**Interviewer:** The target is cell division protein ZapB from Thermodesulfobacterium.

Target sequence: MGIVYDEVWFTTSREIKVCEENIKSLTKKLEALEKELNVKVSELEELQIKDNPKLRKLWQTYKALESEKQRLAGLKAFMEKS

Starting nanobody: QVQLVETGGGLVQPGGSLKLSCAASGSTVTFDEMGWYRQAPGKQRELVATMLSTGGIQSEDSVKGRFTISRDNAKNTVYLQMNSLKPEDTAVYYCNAENWDGGVTEYWGQGTQVTVSS

Computed backbone of the complex, before any changes:
């Protein structure tokens, strides 16, 4: 069961701001890793990252970024309905 | 210069709980990301959970719902509350901290042993 609607609306607005800051931070990290490693995350295969800690970090950063983007989209959809 | 010191490891029974702590010294800036990795014998070090200074969390699926990461940015300290521990959680747990100024610079602690055994 969810939180009371007015509390959910207020916390959702705060969560949107935090989520946007997280996306900005993770994008900065992703770009720094791609530059350092001279590769794009779109070019990675799972087998390539098995034994390379920096490539694994790049992949994990990408997954975290995509998760935050998905979360942001959900939060914004909720706020658009209110 | 920067040192990470882990505490809180030990021996517990399955189903038990531990809280790990890691304090960073030698840095005056808040780290962009802090967290925990673990390495079991014969395996590679793997991510357990990390937390951005802005609050974003990434964690391994097998620990979701059981482990909770938190941090105190003013103290440059990260915590890992580990509940419902399983033998599979047995590993050395390493603290990690990162700054992303000009690249990704990371620091590691020496590790703390967590053993889950009956």
């Amino acid at each position: 069961m969810g939180i009371v609607y007015d509390e959910v609306w207020f916390t959702t607005s705060r969560e949107i701001k935090v989520c946007e800051e997280n996306i900005k931070s993770l994008t900065k990290k992703l770009e720094a890793l791609e530059k350092e490693l001279n590769v794009k995350v779109s070019e990675l295969e799972e087998l390539q990252i098995k034994d390379n800690p920096k490539l694994r970090k790049l992949w994990q950063t990408y997954k975290a970024l995509e998760s935050e983007k998905q979360r942001l989209a959900g939060l914004k959809a909720f706020m658009e309905k209110s | 210069q920067v040192q990470l010191v882990e505490t809180g490891g030990g021996l517990v029974q399955p189903g038990g709980s531990l809280k790990l702590s890691c304090a960073a010294s030698g840095s005056t800036v808040t780290f962009d990301e802090m967290g925990w990795y673990r390495q079991a014998p014969g395996k590679q070090r793997e991510l357990v959970a990390t937390m951005l200074s802005t609050g974003g969390i990434q964690s391994e699926d097998s620990v979701k719902g059981r482990f909770t990461i938190s941090r105190d940015n003013a103290k440059n300290t990260v915590y890992l509350q580990m509940n419902s521990l399983k033998p599979e959680d047995t590993a050395v747990y390493y603290c990690n901290a990162e700054n992303w100024d000009g690249g990704v610079t990371e620091y590691w602690g020496q590790g703390t042993q967590v053993t889950v055994s009956s």

**Designer:** Every structure and outcome here is computed rather than measured.

**Interviewer:** Numbering each chain sequentially, does the nanobody bind better with p.Val29Phe and p.Gln58Asn?

**Designer:** No, it is predicted to bind about the same. Position 29, in CDR1, makes no stable contact either way. In CDR2, the shorter Asn58 loses glutamine's hydrogen bond to the backbone of target Gln60, which suggests that bond is dispensable.

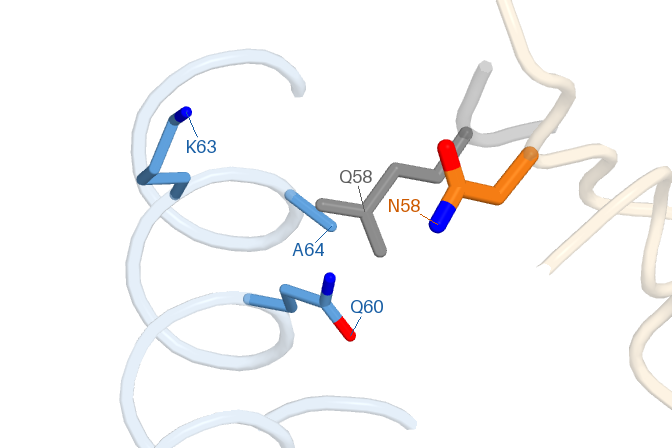
p.Gln58Asn, with the old side chain gray, the new one orange, and target Gln60, Lys63 and Ala64 blue. Here and below, any dashes link polar atoms that lie close in one sampled model; the text counts only contacts that most of the models share.

**Interviewer:** What happens with p.Val104Met and p.Glu106Trp?

**Designer:** Predicted binding is roughly unchanged. In CDR3, Met104 rests against target Leu33, as valine does. Trp106 trades a salt bridge with target Lys57 for packing against Leu33, Lys54 and Lys57, while binder Asp101 gains a bridge to target Lys28. Gains and losses may cancel.

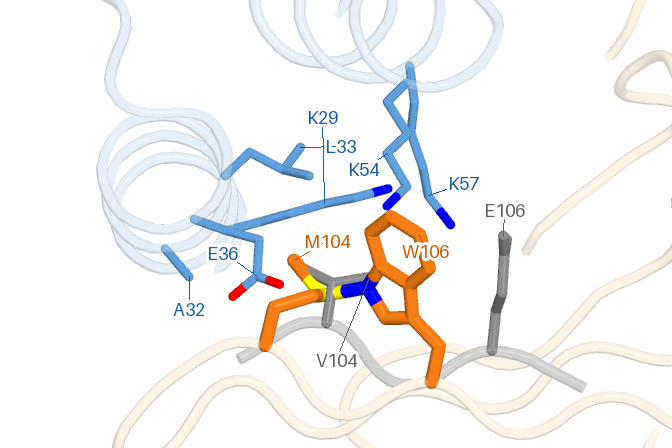
p.Val104Met and p.Glu106Trp with target Leu33, Lys54 and Lys57.

**Interviewer:** What's the effect of p.Thr54Asn with p.Gln58Tyr?

**Designer:** Neutral, by prediction. In CDR2, Thr54 lies against target Glu21 and hydrogen-bonds to Asn22; Asn54 bonds instead to target Ser25 and the Glu21 backbone. Tyr58 loses the bond to target Gln60 and finds no lasting partner.

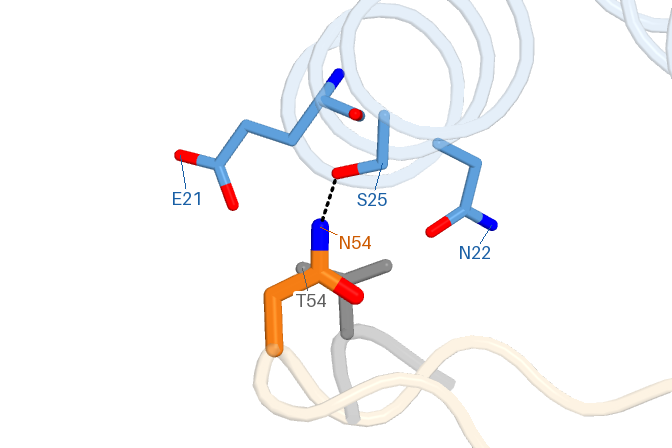
p.Thr54Asn with target Glu21, Asn22 and Ser25.

**Interviewer:** Is p.Val29Phe worth making alone?

**Designer:** Not for binding; no change is expected. Neither side chain engages the target, although the bridge from binder Asp101 to target Lys28 appears again.

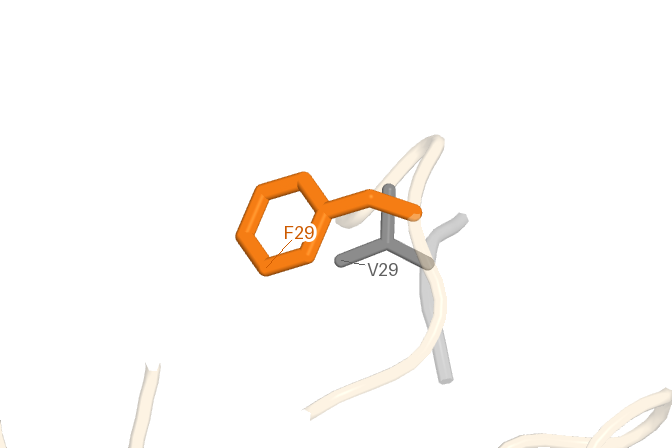
p.Val29Phe, with no target residue close enough to draw.

**Interviewer:** Does p.Leu52Asn make it bind better?

**Designer:** No, the prediction is about the same. Leu52, in CDR2, sits against target Asn22 and Leu26, whereas asparagine hydrogen-bonds to Asn22 and Ser25. Binder Glu106 also gains a salt bridge to target Lys54. Polar contacts seem to compensate for the lost packing.

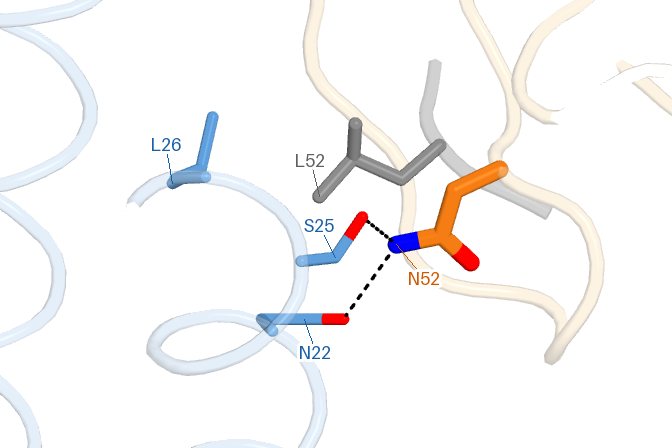
p.Leu52Asn with target Asn22, Ser25 and Leu26.

**Interviewer:** What happens if we go with p.Val104Ile?

**Designer:** Predicted binding improves, and this variant replaces the starting design as the parent. Isoleucine keeps valine's contact with target Leu33 and also reaches Ala32, so its extra carbon probably covers more of this hydrophobic patch on the helix. Binder Asp101 bridges to target Lys28 too, but that also happens in neutral variants.

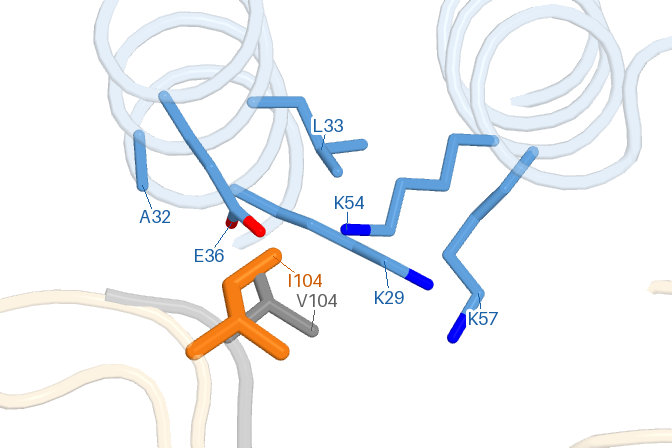
p.Val104Ile with target residues including Ala32 and Leu33.

**Interviewer:** What's the effect of p.Thr30Ser plus p.Gln58Tyr?

**Designer:** Positive, in the prediction, so both join the parent. Position 30, in CDR1, has no persistent contact before or after. Gln58 touches target Gln60 and Ala64; Tyr58 spans Leu26, Ala64 and Glu68 and hydrogen-bonds to Glu68. Framework Tyr37 gains a hydrogen bond to target Lys57.

A ring with a polar tip plausibly suits that mixed surface. Still, the mutations arrive together, so neither gets sole credit.

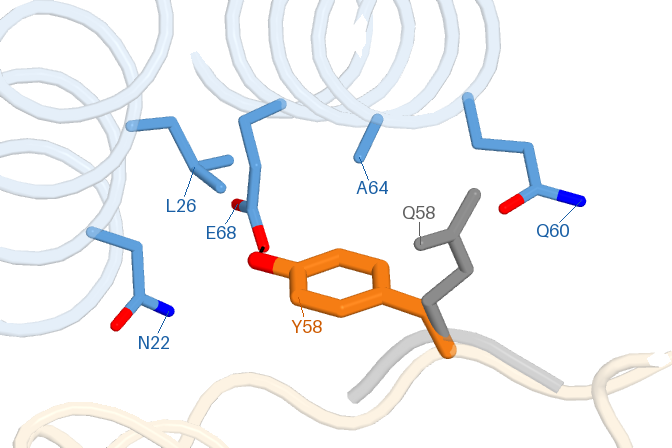
p.Gln58Tyr with target Leu26, Gln60, Ala64 and Glu68.

**Interviewer:** How about p.Thr54Asn with p.Trp100Tyr? Worth it?

**Designer:** Probably not; binding is predicted to fall sharply. Asn54 only grazes the target where threonine packs and bonds. In CDR3, Trp100 covers target Ser25, Lys28 and Lys29, but the smaller tyrosine misses Ser25. Binder Tyr37 and Gly56 also lose their hydrogen bonds to the target.

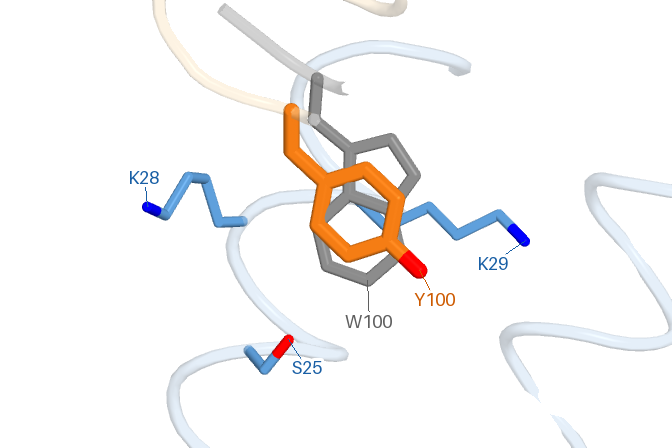
p.Trp100Tyr with target Ser25, Lys28 and Lys29.

**Interviewer:** Is binding better with p.Leu52Ile and p.Thr54Asn?

**Designer:** No, it is predicted to be far worse. Ile52 keeps leucine's contacts with target Asn22 and Leu26, but Asn54 again merely brushes the helix. The bond from the binder's Gly56 backbone to target Asn22 disappears, as does binder Asp101's salt bridge. The contacts point toward position 54, without isolating it.

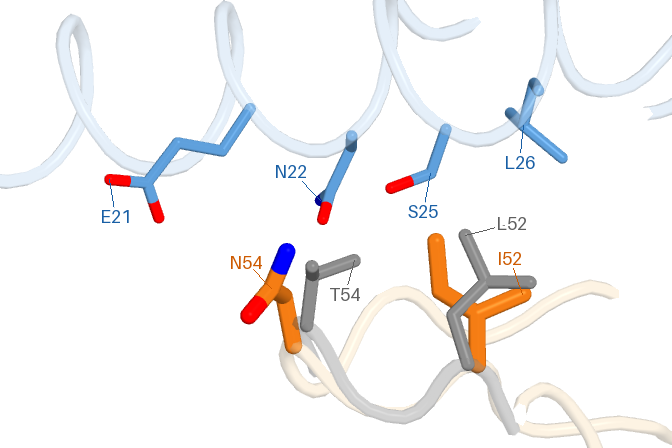
p.Leu52Ile and p.Thr54Asn with target Glu21, Asn22, Ser25 and Leu26.

**Interviewer:** What happens with p.Ile57Leu and p.Trp100Tyr?

**Designer:** Modelled binding gets much weaker. Position 57, in CDR2, has no stable target contact with either residue. Tyr100 again misses target Ser25, and binder Tyr37 loses its bond to target Lys57. Either mutation could be responsible.

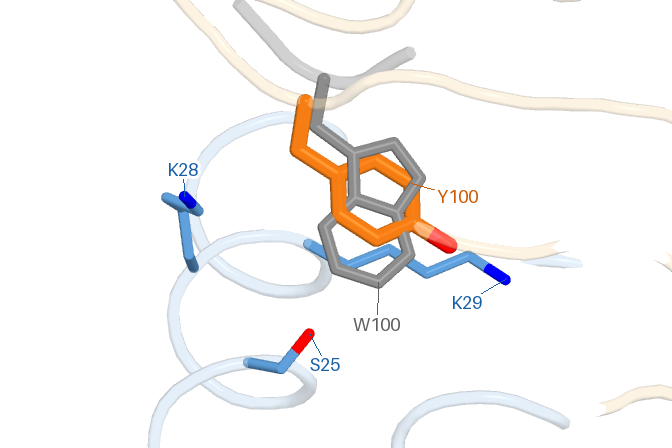
p.Trp100Tyr beside target Ser25, Lys28 and Lys29.

**Interviewer:** Briefly, what's the effect of p.Glu33Gln with p.Tyr58Lys?

**Designer:** Strongly negative, as computed. The parent's Glu33, in CDR1, forms a salt bridge with target Lys29. Glutamine removes the negative charge, and lysine at 58 removes the aromatic ring. Both could matter, but the variant cannot be placed reliably on the target, so its contacts are unknown.

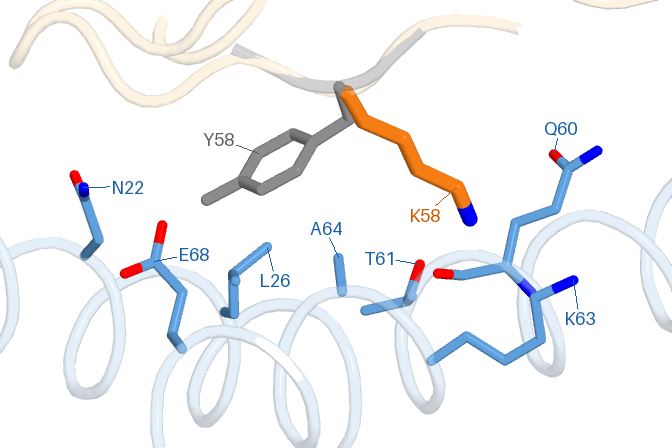
p.Tyr58Lys, laid onto the parent's pose, with target Leu26, Ala64 and Glu68.

**Interviewer:** Are p.Leu52Val and p.Trp100Ile worth making together?

**Designer:** Probably not; a large drop is expected. Val52 scarcely reaches the target and leaves its Leu26. Ile100 still contacts target Lys28 and Lys29, adding a backbone hydrogen bond to Lys28, but loses Ser25. Binder Tyr58 parts from target Glu68, and binder Asp101 loses its bridge. Shrinking both side chains may loosen the fit.

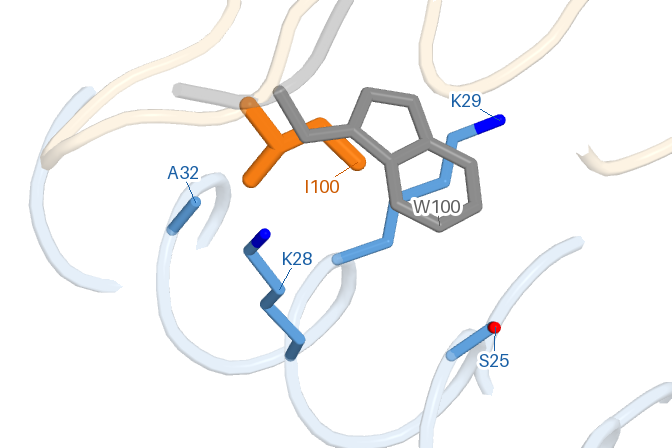
p.Trp100Ile with target Ser25, Lys28, Lys29 and Ala32.

**Interviewer:** Does p.Ile57Leu alone improve binding?

**Designer:** No, predicted binding is far worse. Neither residue holds a target contact, and only binder Asp101's bridge is lost, so the contacts don't really explain the drop. It does mean the earlier loss with this mutation cannot be pinned on p.Trp100Tyr.

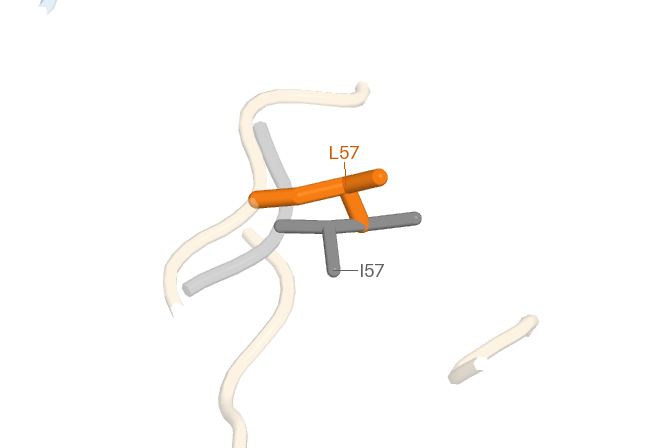
p.Ile57Leu, with no target residue near enough to show.

**Interviewer:** What happens with just p.Leu52Ile?

**Designer:** Very little, by prediction. Isoleucine preserves the packing against target Asn22 and Leu26, and binder Glu98 adds packing against target Lys57. Binder Asp101's bridge vanishes here too, suggesting it counts for little. The parent keeps leucine.

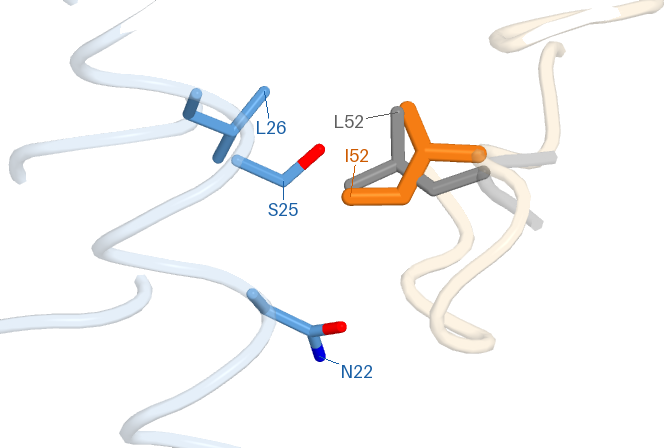
p.Leu52Ile with target Asn22, Ser25 and Leu26.

**Interviewer:** And the effect of p.Thr54Asn by itself?

**Designer:** Strongly negative, in the model. Asparagine hydrogen-bonds to target Asn22 but lacks threonine's packing against Glu21. Binder Gly56 loses its backbone bond, and Tyr58 shifts toward target Lys63 and Ser67, giving up Leu26 and the bond to Glu68. Compact, branched threonine may seat the whole loop. That appears to depend on context, since asparagine is tolerated alongside p.Gln58Tyr in the starting design.

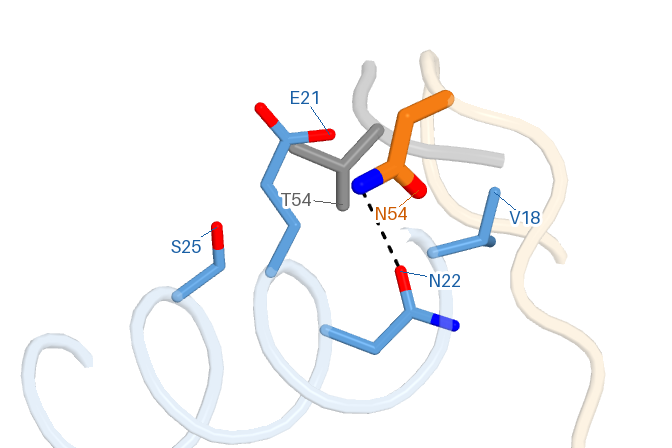
p.Thr54Asn with target Val18, Glu21, Asn22 and Ser25.

**Interviewer:** Would p.Thr54Asp with p.Tyr58Ile be worthwhile?

**Designer:** Probably not; predicted binding falls steeply. Asp54 touches target Ser25 but puts a negative charge near Glu21, which likely repels it. Ile58 meets target Leu26, Gln60 and Thr61, losing Ala64 and Glu68, and binder Leu52 leaves target Asn22. The two mutations' effects can't be separated.

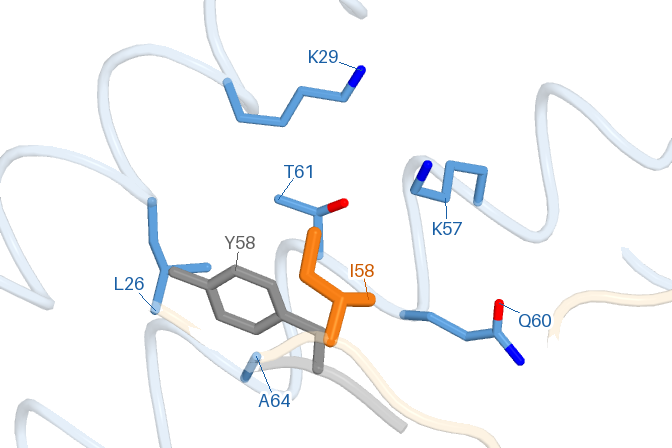
p.Tyr58Ile, with the parent laid onto the new pose, beside target Leu26, Gln60 and Thr61.

**Interviewer:** Does it bind better with p.Gly55Val?

**Designer:** No, the prediction is much worse. Glycine, in CDR2, only skims target Asn22, while valine packs against it. However, binder Thr54 loses its hold on target Glu21 and Asn22, and binder Tyr37 loses its hydrogen bond. The added bulk may displace the loop, or the turn may need glycine's flexibility.

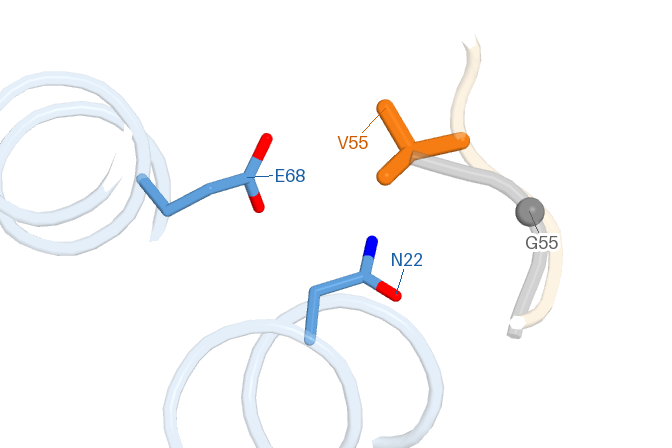
p.Gly55Val with target Asn22 and Glu68.

**Interviewer:** What happens if we choose p.Tyr58Met?

**Designer:** Predicted binding weakens. Methionine retains only target Ala64, losing Leu26 and Glu68, and binder Tyr37's bond to target Lys57 goes too. This supports a role for tyrosine's ring and hydroxyl in the parent.

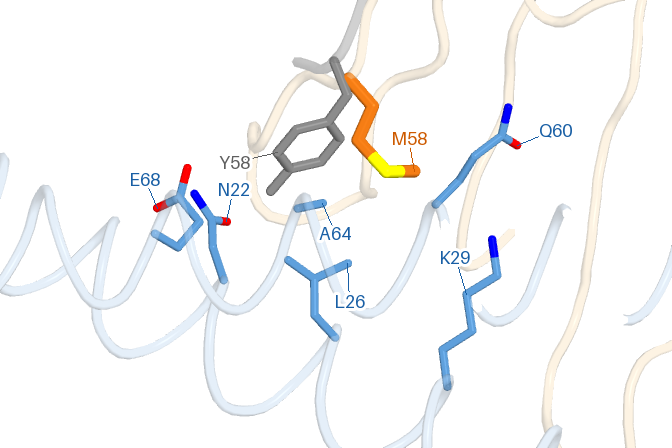
p.Tyr58Met with target Leu26, Ala64 and Glu68.

**Interviewer:** Which design comes out best overall?

**Designer:** The parent carrying p.Thr30Ser, p.Gln58Tyr and p.Val104Ile. It is predicted to bind far better than the start, with moderate confidence in its interface.

Final sequence: QVQLVETGGGLVQPGGSLKLSCAASGSTVSFDEMGWYRQAPGKQRELVATMLSTGGIYSEDSVKGRFTISRDNAKNTVYLQMNSLKPEDTAVYYCNAENWDGGITEYWGQGTQVTVSS

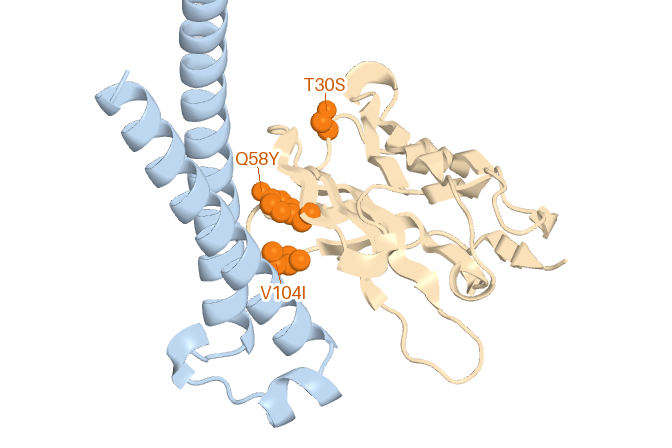
The final complex, with the target pale blue, the binder pale orange and the changed side chains as orange spheres.

**Interviewer:** So what does this target want from a binder?

**Designer:** The predictions favor close packing along its helices: branched, hydrophobic Ile104 against target Ala32 and Leu33, and aromatic Tyr58 across target Leu26, Ala64 and Glu68. They also favor keeping binder Thr54, Gly55 and Ile57, with Thr54 and the Gly56 backbone bonded to target Asn22. Position 52 is more forgiving, accepting isoleucine and, in the starting design, asparagine.

The target's lysines meet acidic binder residues: Glu33 and Glu98 pair with Lys29, and Glu98 and Glu106 with Lys57, which also bonds to framework Tyr37. Binder Trp100 lays a broad ring over target Ser25, Lys28 and Lys29. These look worth keeping, though no single mutation tests them.

The predictions argue against bulk at 55, asparagine or an acid at 54, and replacing Tyr58 in this design. Even a conservative swap without direct target contact, as at 57, can carry a large predicted cost.